# Reshaping a two-helix minibinder for a DUF4440 protein

Our target is a DUF4440 domain-containing protein from Mucilaginibacter: MSKKILAMLCLCALITAFTAQQTFAVEIRGNDTIKTIKPEVLKVINQVLKASYTFDINKVADMYAPNAVITDEQDPYSWNGQLAGVQWVNSVEKAVKGYKIRDFKVNVRKIKVFQQTEEVAYVVVPVEYTGTVNGDPFEEEGAFTFVFRFVSGKWLIKSQAWVPRNGL

We start from this 74-residue minibinder: SPREEAEKAGRDLVKVVEYVAALMVSTAQEGMRRLRSGEATPEEVREELEENAELFEMRLERALERYLEALARV

In silico complex, binder last:
């Protein structure tokens, strides 16, 4: 069954295409400081980081702006466009399976640094990766930086970058 | 309802097929680029494709099984 499904989809790969439309956001001059992160922005952060260790590509696809850019440590180090999030999550799953990491989880630490207006948010999200390799626990730290844009009633990720702690 | 759950599972299957197809195209294009540039050997390109293909197969199989199970409950 599984090999038949893969063979069928190789034949169908040329049939399915997404047309991307790009939206240009209005520049926002923010002199107003909002003292707490918008709940809607925090929800997207928690959902995307959870999707990254549950490998839920359907959920993650809707969280990104059409011209989003993602950077991370695994090859090819950057992804852009409408399917950037799907590609990124696939790269995370590939790495986790390749290193045989079990119980992989992304743990969000306290968010201390952010700037936001009604239409744009910049957020630094401290993160701890945990799991086990050959029964031995591991822990790695770093942060994601996110830029969000409010587009058509939704907060979407415009930019996302991983910064490992050892590069700080 | 069981019918609504089956409809959702069917839509989820369609999305998985579309996303896996896009991932396959992207993987193939990247492999061709690396081979042409000399960044990868033919063996490295084959191994990369096989690793991704295992993930794609698992995603498709899981989505199909969920849909079939949901249909059985209607």
């Amino acid at each position: 069954m599984s090999k038949k499904i893969l063979a069928m989809l190789c034949l169908c790969a040329l049939i399915t295409a997404f047309t991307a439309q790009q939206t240009f956001a209005v520049e926002i001059r923010g002199n107003d400081t909002i003292k707490t992160i918008k709940p809607e922005v925090l929800k997207v952060i928690n959902q995307v980081l959870k999707a990254s260790y549950t490998f839920d590509i359907n959920k993650v696809a809707d969280m990104y702006a059409p011209n989003a850019v993602i950077t991370d440590e695994q090859d090819p180090y950057s992804w852009n466009g409408q399917l950037a999030g799907v590609q990124w999550v696939n790269s995370v799953e590939k790495a986790v399976k390749g290193y045989k990491i079990r119980d992989f989880k992304v743990n969000v630490r306290k968010i201390k640094v952010f700037q936001q207006t009604e239409e744009v948010a910049y957020v630094v999200v401290p993160v701890e990766y945990t799991g086990t390799v050959n029964g031995d626990p591991f822990e790695e730290e770093g942060a994601f930086t996110f830029v969000f844009r409010f587009v058509s009633g939704k907060w979407l990720i415009k930019s996302q970058a991983w910064v490992p702690r050892n590069g700080l | 309802s069981p019918r609504e759950e089956a409809e959702k599972a069917g839509r989820d299957l369609v999305k998985v097929v579309e996303y896996v197809a896009a991932l396959m195209v992207s993987t193939a294009q990247e492999g061709m680029r690396r081979l042409r540039s000399g960044e990868a050997t033919p063996e490295e390109v084959r191994e990369e494709l096989e690793e991704n293909a295992e993930l794609f197969e698992m995603r498709l199989e899981r989505a199909l099984e969920r849909y079939l199970e949901a249909l059985a409950r209607v």

The site is mostly helical. The target's Ile57, Ala61, Leu83 and Val86 offer a hydrophobic patch, accompanied by the amides of Asn58, Gln87 and Asn90 and the charges of Asp62, Glu93, Lys94 and Lys97. The binder's first helix lays Tyr19 and Leu23 on the patch, while its second pairs Glu48 with the target's Lys94 and Arg59 with the target's Glu93.

Every structure and outcome here is computed, and none has been checked by experiment. In each round we compare a variant with its parent, the best design so far.

## Round 1: E57A

With E57A, the binder is predicted to be on par with the parent. Position 57, on the binder's second helix, has no lasting contact with the target as either glutamate or alanine, so there is apparently little to lose. We keep the parent.

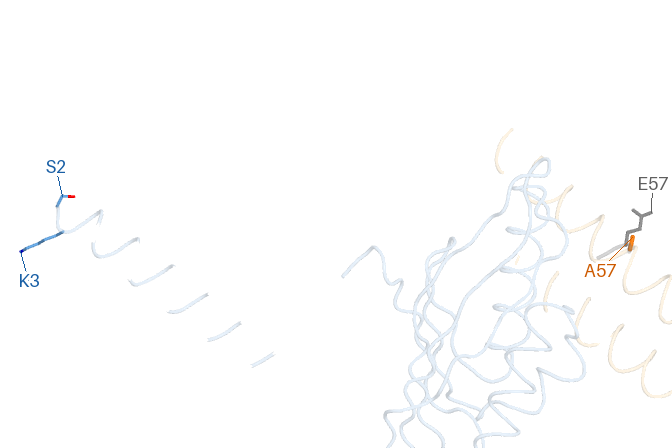
E57A near the target's Ser2 and Lys3, with the old side chain in gray, the new one in orange and target residues in blue. These views use one predicted model apiece and draw its polar contacts as dashes; a bond that most other predictions lack is treated as absent in the text.

## Round 2: E18L, R59I and E61S

E18L, R59I and E61S give a worse predicted binder. The binder's Glu18 and Glu61 have no regular partners, but its Arg59 hydrogen-bonds to the backbone of the target's Phe55, rests against Ile57 and forms a salt bridge with Glu93. Isoleucine can make neither polar interaction, so I suspect R59I. That remains an inference, since the mutations come together and the variant cannot be placed reliably. The parent stays.

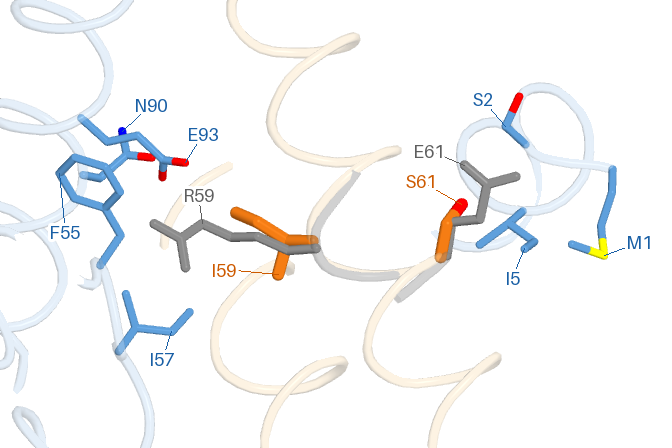
R59I and E61S laid onto the parent's pose, with target residues including Phe55, Ile57, Asn90 and Glu93.

## Round 3: K15T, E51V and F56T

As far as predicted binding goes, K15T, E51V and F56T together are detrimental. In the parent, Lys15 leans on the target's Asn58, while Glu51 and Phe56 graze the target's Lys94 and Asn90. Threonine and valine branch close to the backbone and tend to suit helices poorly, which may matter, but we have no dependable structure to check. We drop all three.

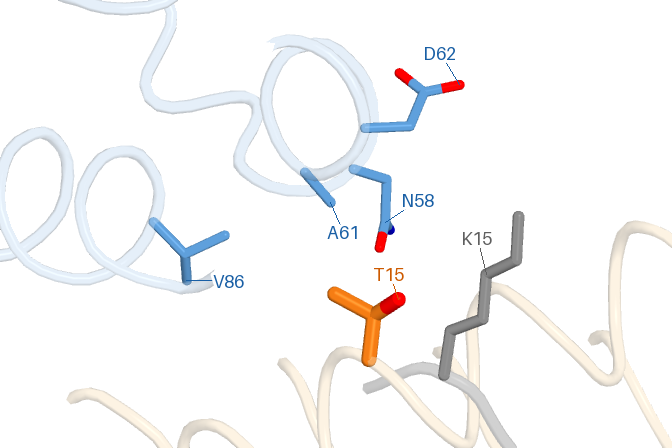
K15T beside the target's Asn58, Ala61, Asp62 and Val86.

## Round 4: R34L

The expectation is that R34L leaves binding about unchanged. The binder's Arg34, on the first helix, only brushes the target's Asp75, so its charge may contribute little. The variant's placement is uncertain, leaving us unable to say what leucine does. Arginine stays.

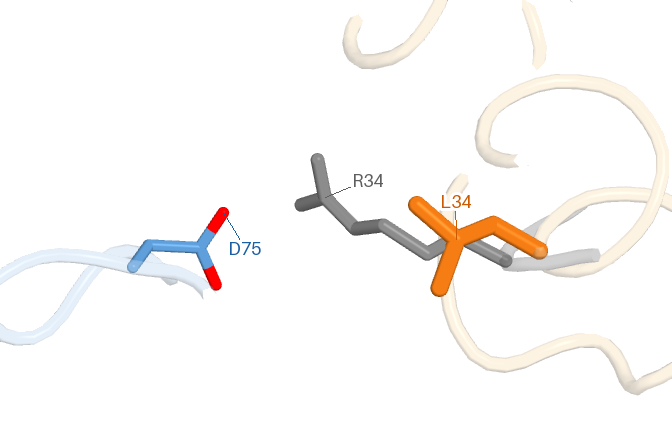
R34L with the target's Asp75.

## Round 5: F56N

F56N is modelled as binding about as tightly as the parent. The binder's Phe56 skims the target's Asn90, and the smaller asparagine finds no steady partner. Elsewhere, the binder's Lys15 gains a salt bridge to the target's Asp62, and its Arg59 trades a hydrogen bond to the target's Phe55 for one to Asn90. Such adjustments may cancel out, and we keep the parent.

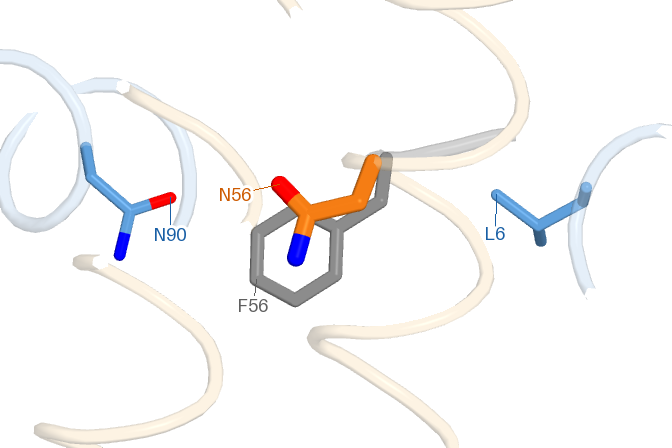
F56N with the target's Leu6 and Asn90.

## Round 6: A21V

A21V brings no real change in predicted binding. Neither alanine nor valine at this first-helix position engages the target consistently, so the added bulk seems to buy nothing. We still hold the starting design.

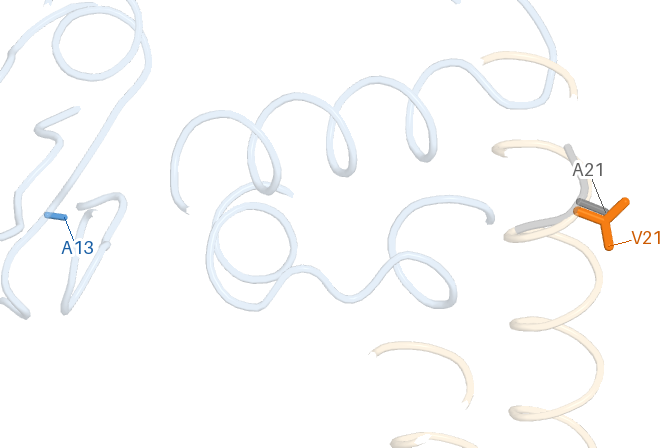
A21V with the target's Ala13.

## Round 7: V16H, N52Q and R59K

For predicted binding, the combination of V16H, N52Q and R59K is beneficial. On the first helix, Val16 hardly reaches the target's Asn58. Histidine, larger and partly polar, settles against the target's Ile57 and Asn58 and hydrogen-bonds to the latter.

On the second helix, Gln52 preserves the hydrogen bond to the target's Asn90. Lys59 gives up arginine's contacts with the target's Phe55 and Ile57, but keeps the salt bridge to Glu93 and both touches and hydrogen-bonds to Asn90. The binder's Arg62 and Met58 also engage that glutamate, and its Asp12 adds a hydrogen bond to the target's Asn58. Histidine is a tempting explanation, but we cannot divide the credit. All three mutations enter the new parent.

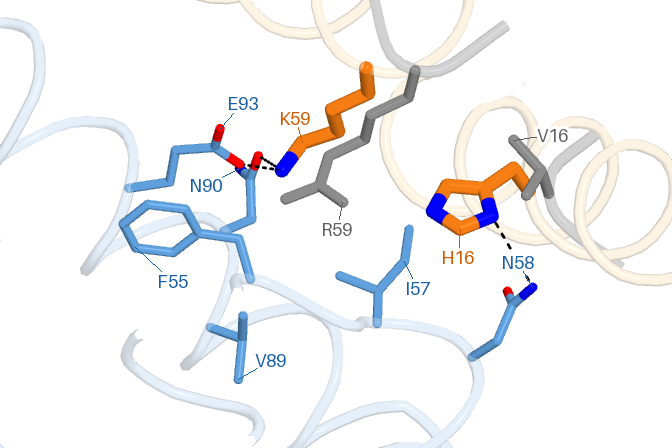
R59K and V16H among the target's Phe55, Ile57, Asn58, Asn90 and Glu93.

## Round 8: S26I

The prediction is that S26I strengthens binding. Serine, on the binder's first helix, hydrogen-bonds to the target's Gln87, and isoleucine packs against that residue instead. Why might this help? An exposed hydrogen bond competes with water, whereas isoleucine can cover the carbon stem of glutamine. That plausibly outweighs the lost bond and a lost contact between the binder's Met58 and the target's Glu93. We carry Ile26 forward.

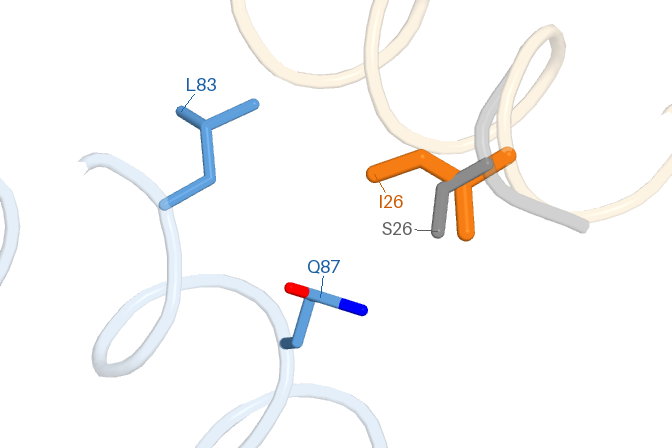
S26I beside the target's Leu83 and Gln87.

## Round 9: H16L, L23N and R62N

With H16L, L23N and R62N, the binder is predicted to be far looser than the parent. Leucine cannot reproduce His16's hydrogen bond to the target's Asn58. Asn23 puts a polar group where leucine lies across the target's Val86, Gln87 and Asn90, and Asn62 lacks the charge that pairs with the target's Glu93. Any of these could hurt, and no trustworthy arrangement emerges to distinguish them. We discard the set.

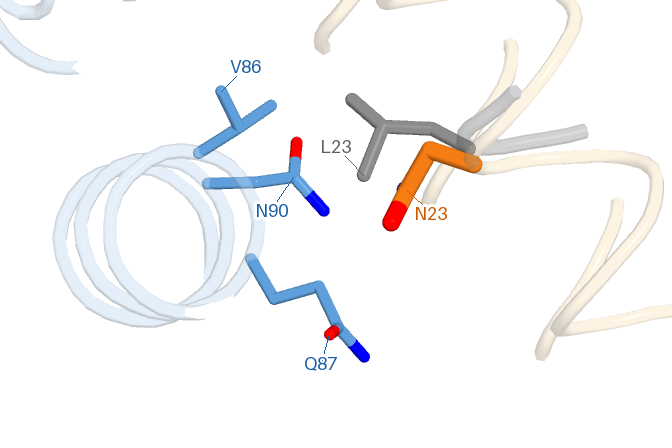
L23N laid onto the parent's pose, with the target's Val86, Gln87 and Asn90.

## Round 10: E30Q

E30Q makes a worse binder in the prediction. The parent's Glu30, on the first helix, has no stable partner, and glutamine just grazes the target's Pro76. Yet the binder shifts. Its Lys59 picks up the target's Phe55 backbone and Ile57, while its Glu54 and Met58 both let go of the target's Lys97. That loss may be the cost, though the contacts don't explain the shift itself. Glu30 stays.

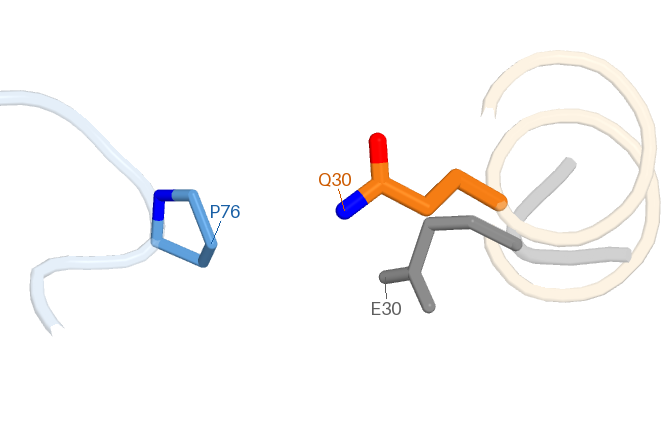
E30Q with the target's Pro76.

## Round 11: D12N, F56N and K59T

In terms of computed binding, D12N, F56N and K59T together are strongly detrimental. The binder's Asp12 hydrogen-bonds to the target's Asn58 but sits near its Asp56, so removing the charge could cut either way. F56N alone is neutral on the earlier parent. I suspect K59T, because threonine is short and uncharged where lysine reaches the target's Asn90 and Glu93. Without a reliable pose or a separate test, that stays unproven. We keep the parent.

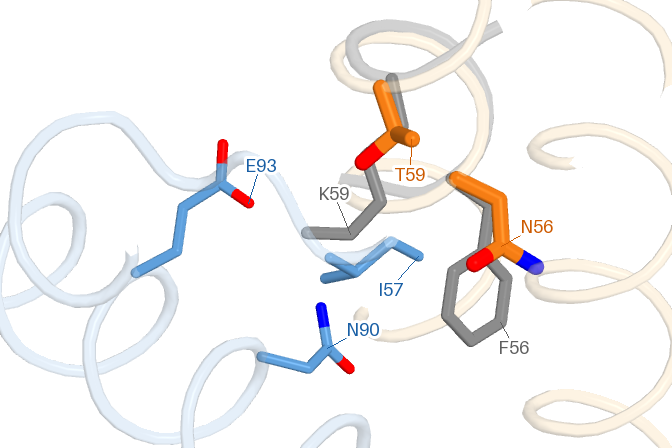
K59T and F56N with the target's Ile57, Asn90 and Glu93.

## Round 12: K15A, F56N and M58E

K15A, F56N and M58E are expected to weaken binding. Binder position 15 still only brushes the target's Asn58, and position 56 loses its faint touch on the target's Asn90. At binder position 58, methionine's packing against the target's Lys97 becomes a salt bridge, but the new glutamate also lies near the target's negative Glu93, and the binder's Glu54 loses its own bridge to that lysine. We may simply have exchanged bridges and added repulsion. The parent stands.

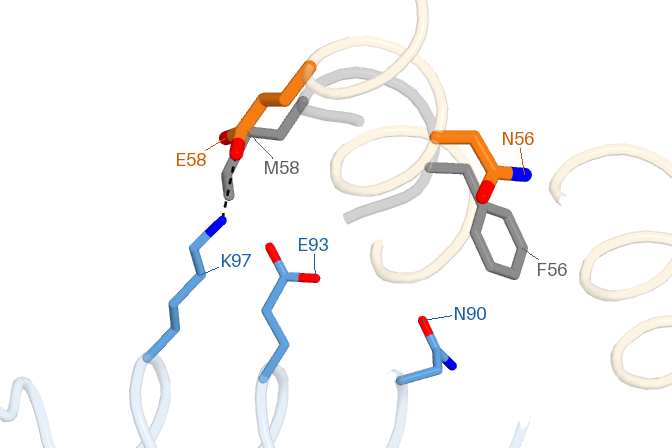
M58E and F56N with the target's Asn90, Glu93 and Lys97.

## Round 13: Y19F, E51D and R62V

With Y19F, E51D and R62V, modelled binding is looser than the parent's. Phe19 covers the same target residues as tyrosine. On the second helix, however, the shorter Asp51 no longer reaches the target's Lys94, Val62 cannot pair with the target's Glu93, and Glu54 again parts from the target's Lys97. New salt bridges from the binder's Lys15 and Arg34 to the target's Asp62 and Asp75 apparently fail to compensate. None of these mutations is kept.

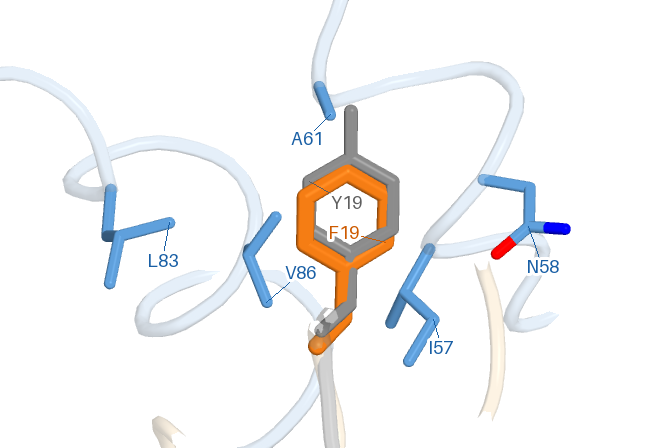
Y19F, with the parent laid onto the new pose, among the target's Ile57, Asn58, Ala61, Leu83 and Val86.

## Round 14: K15L

K15L yields a far worse predicted binder. Leucine actually sits more fully against the target's Asn58 than lysine does, but the binder moves. Its Glu54 loses the target's Lys97, its Lys59 swaps a hydrogen bond to the target's Asn90 for one to Phe55, and its Ala21 meets the target's Cys12. Perhaps a greasy residue at position 15 encourages a poorer overall fit. We retain lysine.

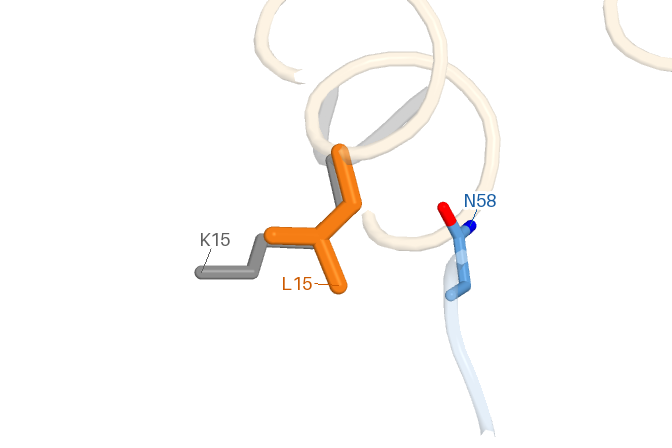
K15L beside the target's Asn58, with the parent laid onto the new pose.

## Round 15: Y19L, L49V and L68K

As far as predicted binding goes, Y19L, L49V and L68K together are beneficial. Leu19 keeps tyrosine's packing on the target's Ile57, Asn58, Ala61 and Val86, giving up Leu83. The binder's Lys15 now rests on the target's Asn58, hydrogen-bonds to its backbone and pairs with Asp62. The binder's Asp12 loses a hydrogen bond to that asparagine but escapes the like charge of the target's Asp56.

The smaller leucine may let the first helix seat differently. Positions 49 and 68, on the second helix, make no steady target contact before or after, but could act indirectly. We adopt all three.

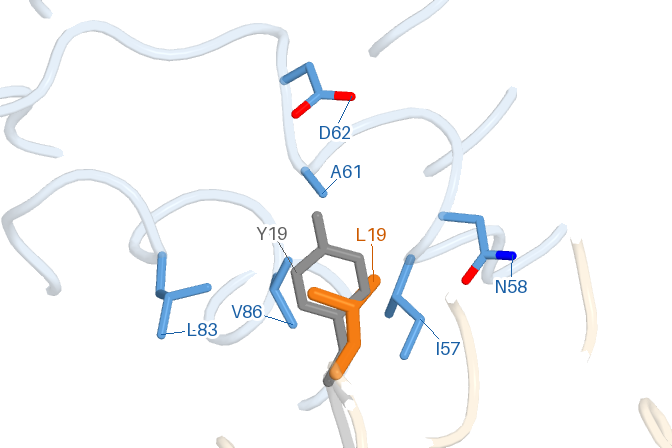
Y19L among the target's Ile57, Asn58, Ala61, Asp62, Leu83 and Val86.

## V16H, Y19L, S26I, L49V, N52Q, R59K and L68K together

Our best design, predicted to bind far better than the start and with a confidently modelled interface, is: SPREEAEKAGRDLVKHVELVAALMVITAQEGMRRLRSGEATPEEVREEVEEQAELFEMKLERALERYKEALARV

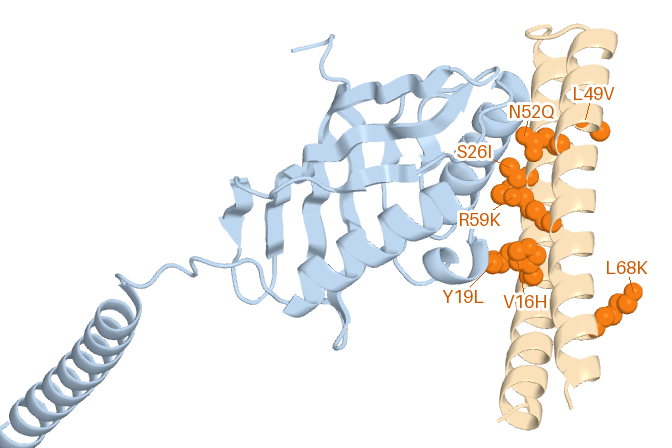
The whole final complex, with the target in pale blue, the binder in pale orange and the side chains that differ from the start as orange spheres.

So what does this target want? On the binder's first helix, the predictions favor hydrophobic side chains at 19, 23 and 26, covering the target's surface from Ile57 and Ala61 to Val86 and Gln87. Position 19 need not be aromatic. Beside them, they favor polar partners for the target's Asn58 and Asp62, supplied by the binder's Asp12, Lys15 and His16.

On the second helix, they favor an amide at 52 for the target's Asn90, nonpolar packing from Leu55 and Met58, and matched charges. The binder's Lys59 and Arg62 face the target's Glu93, while its Glu48, Glu51 and Glu54 face the target's Lys94 and Lys97.

The predictions argue most directly against leucine at binder position 15 and glutamine at 30. More tentatively, since these come in combinations, they disfavor short uncharged residues at 59 and 62, a polar residue at 23 and an acid at 58. They also suggest protecting the bridge from the binder's Glu54 to the target's Lys97, whose loss repeatedly accompanies weaker predicted binding even when the mutation lies elsewhere.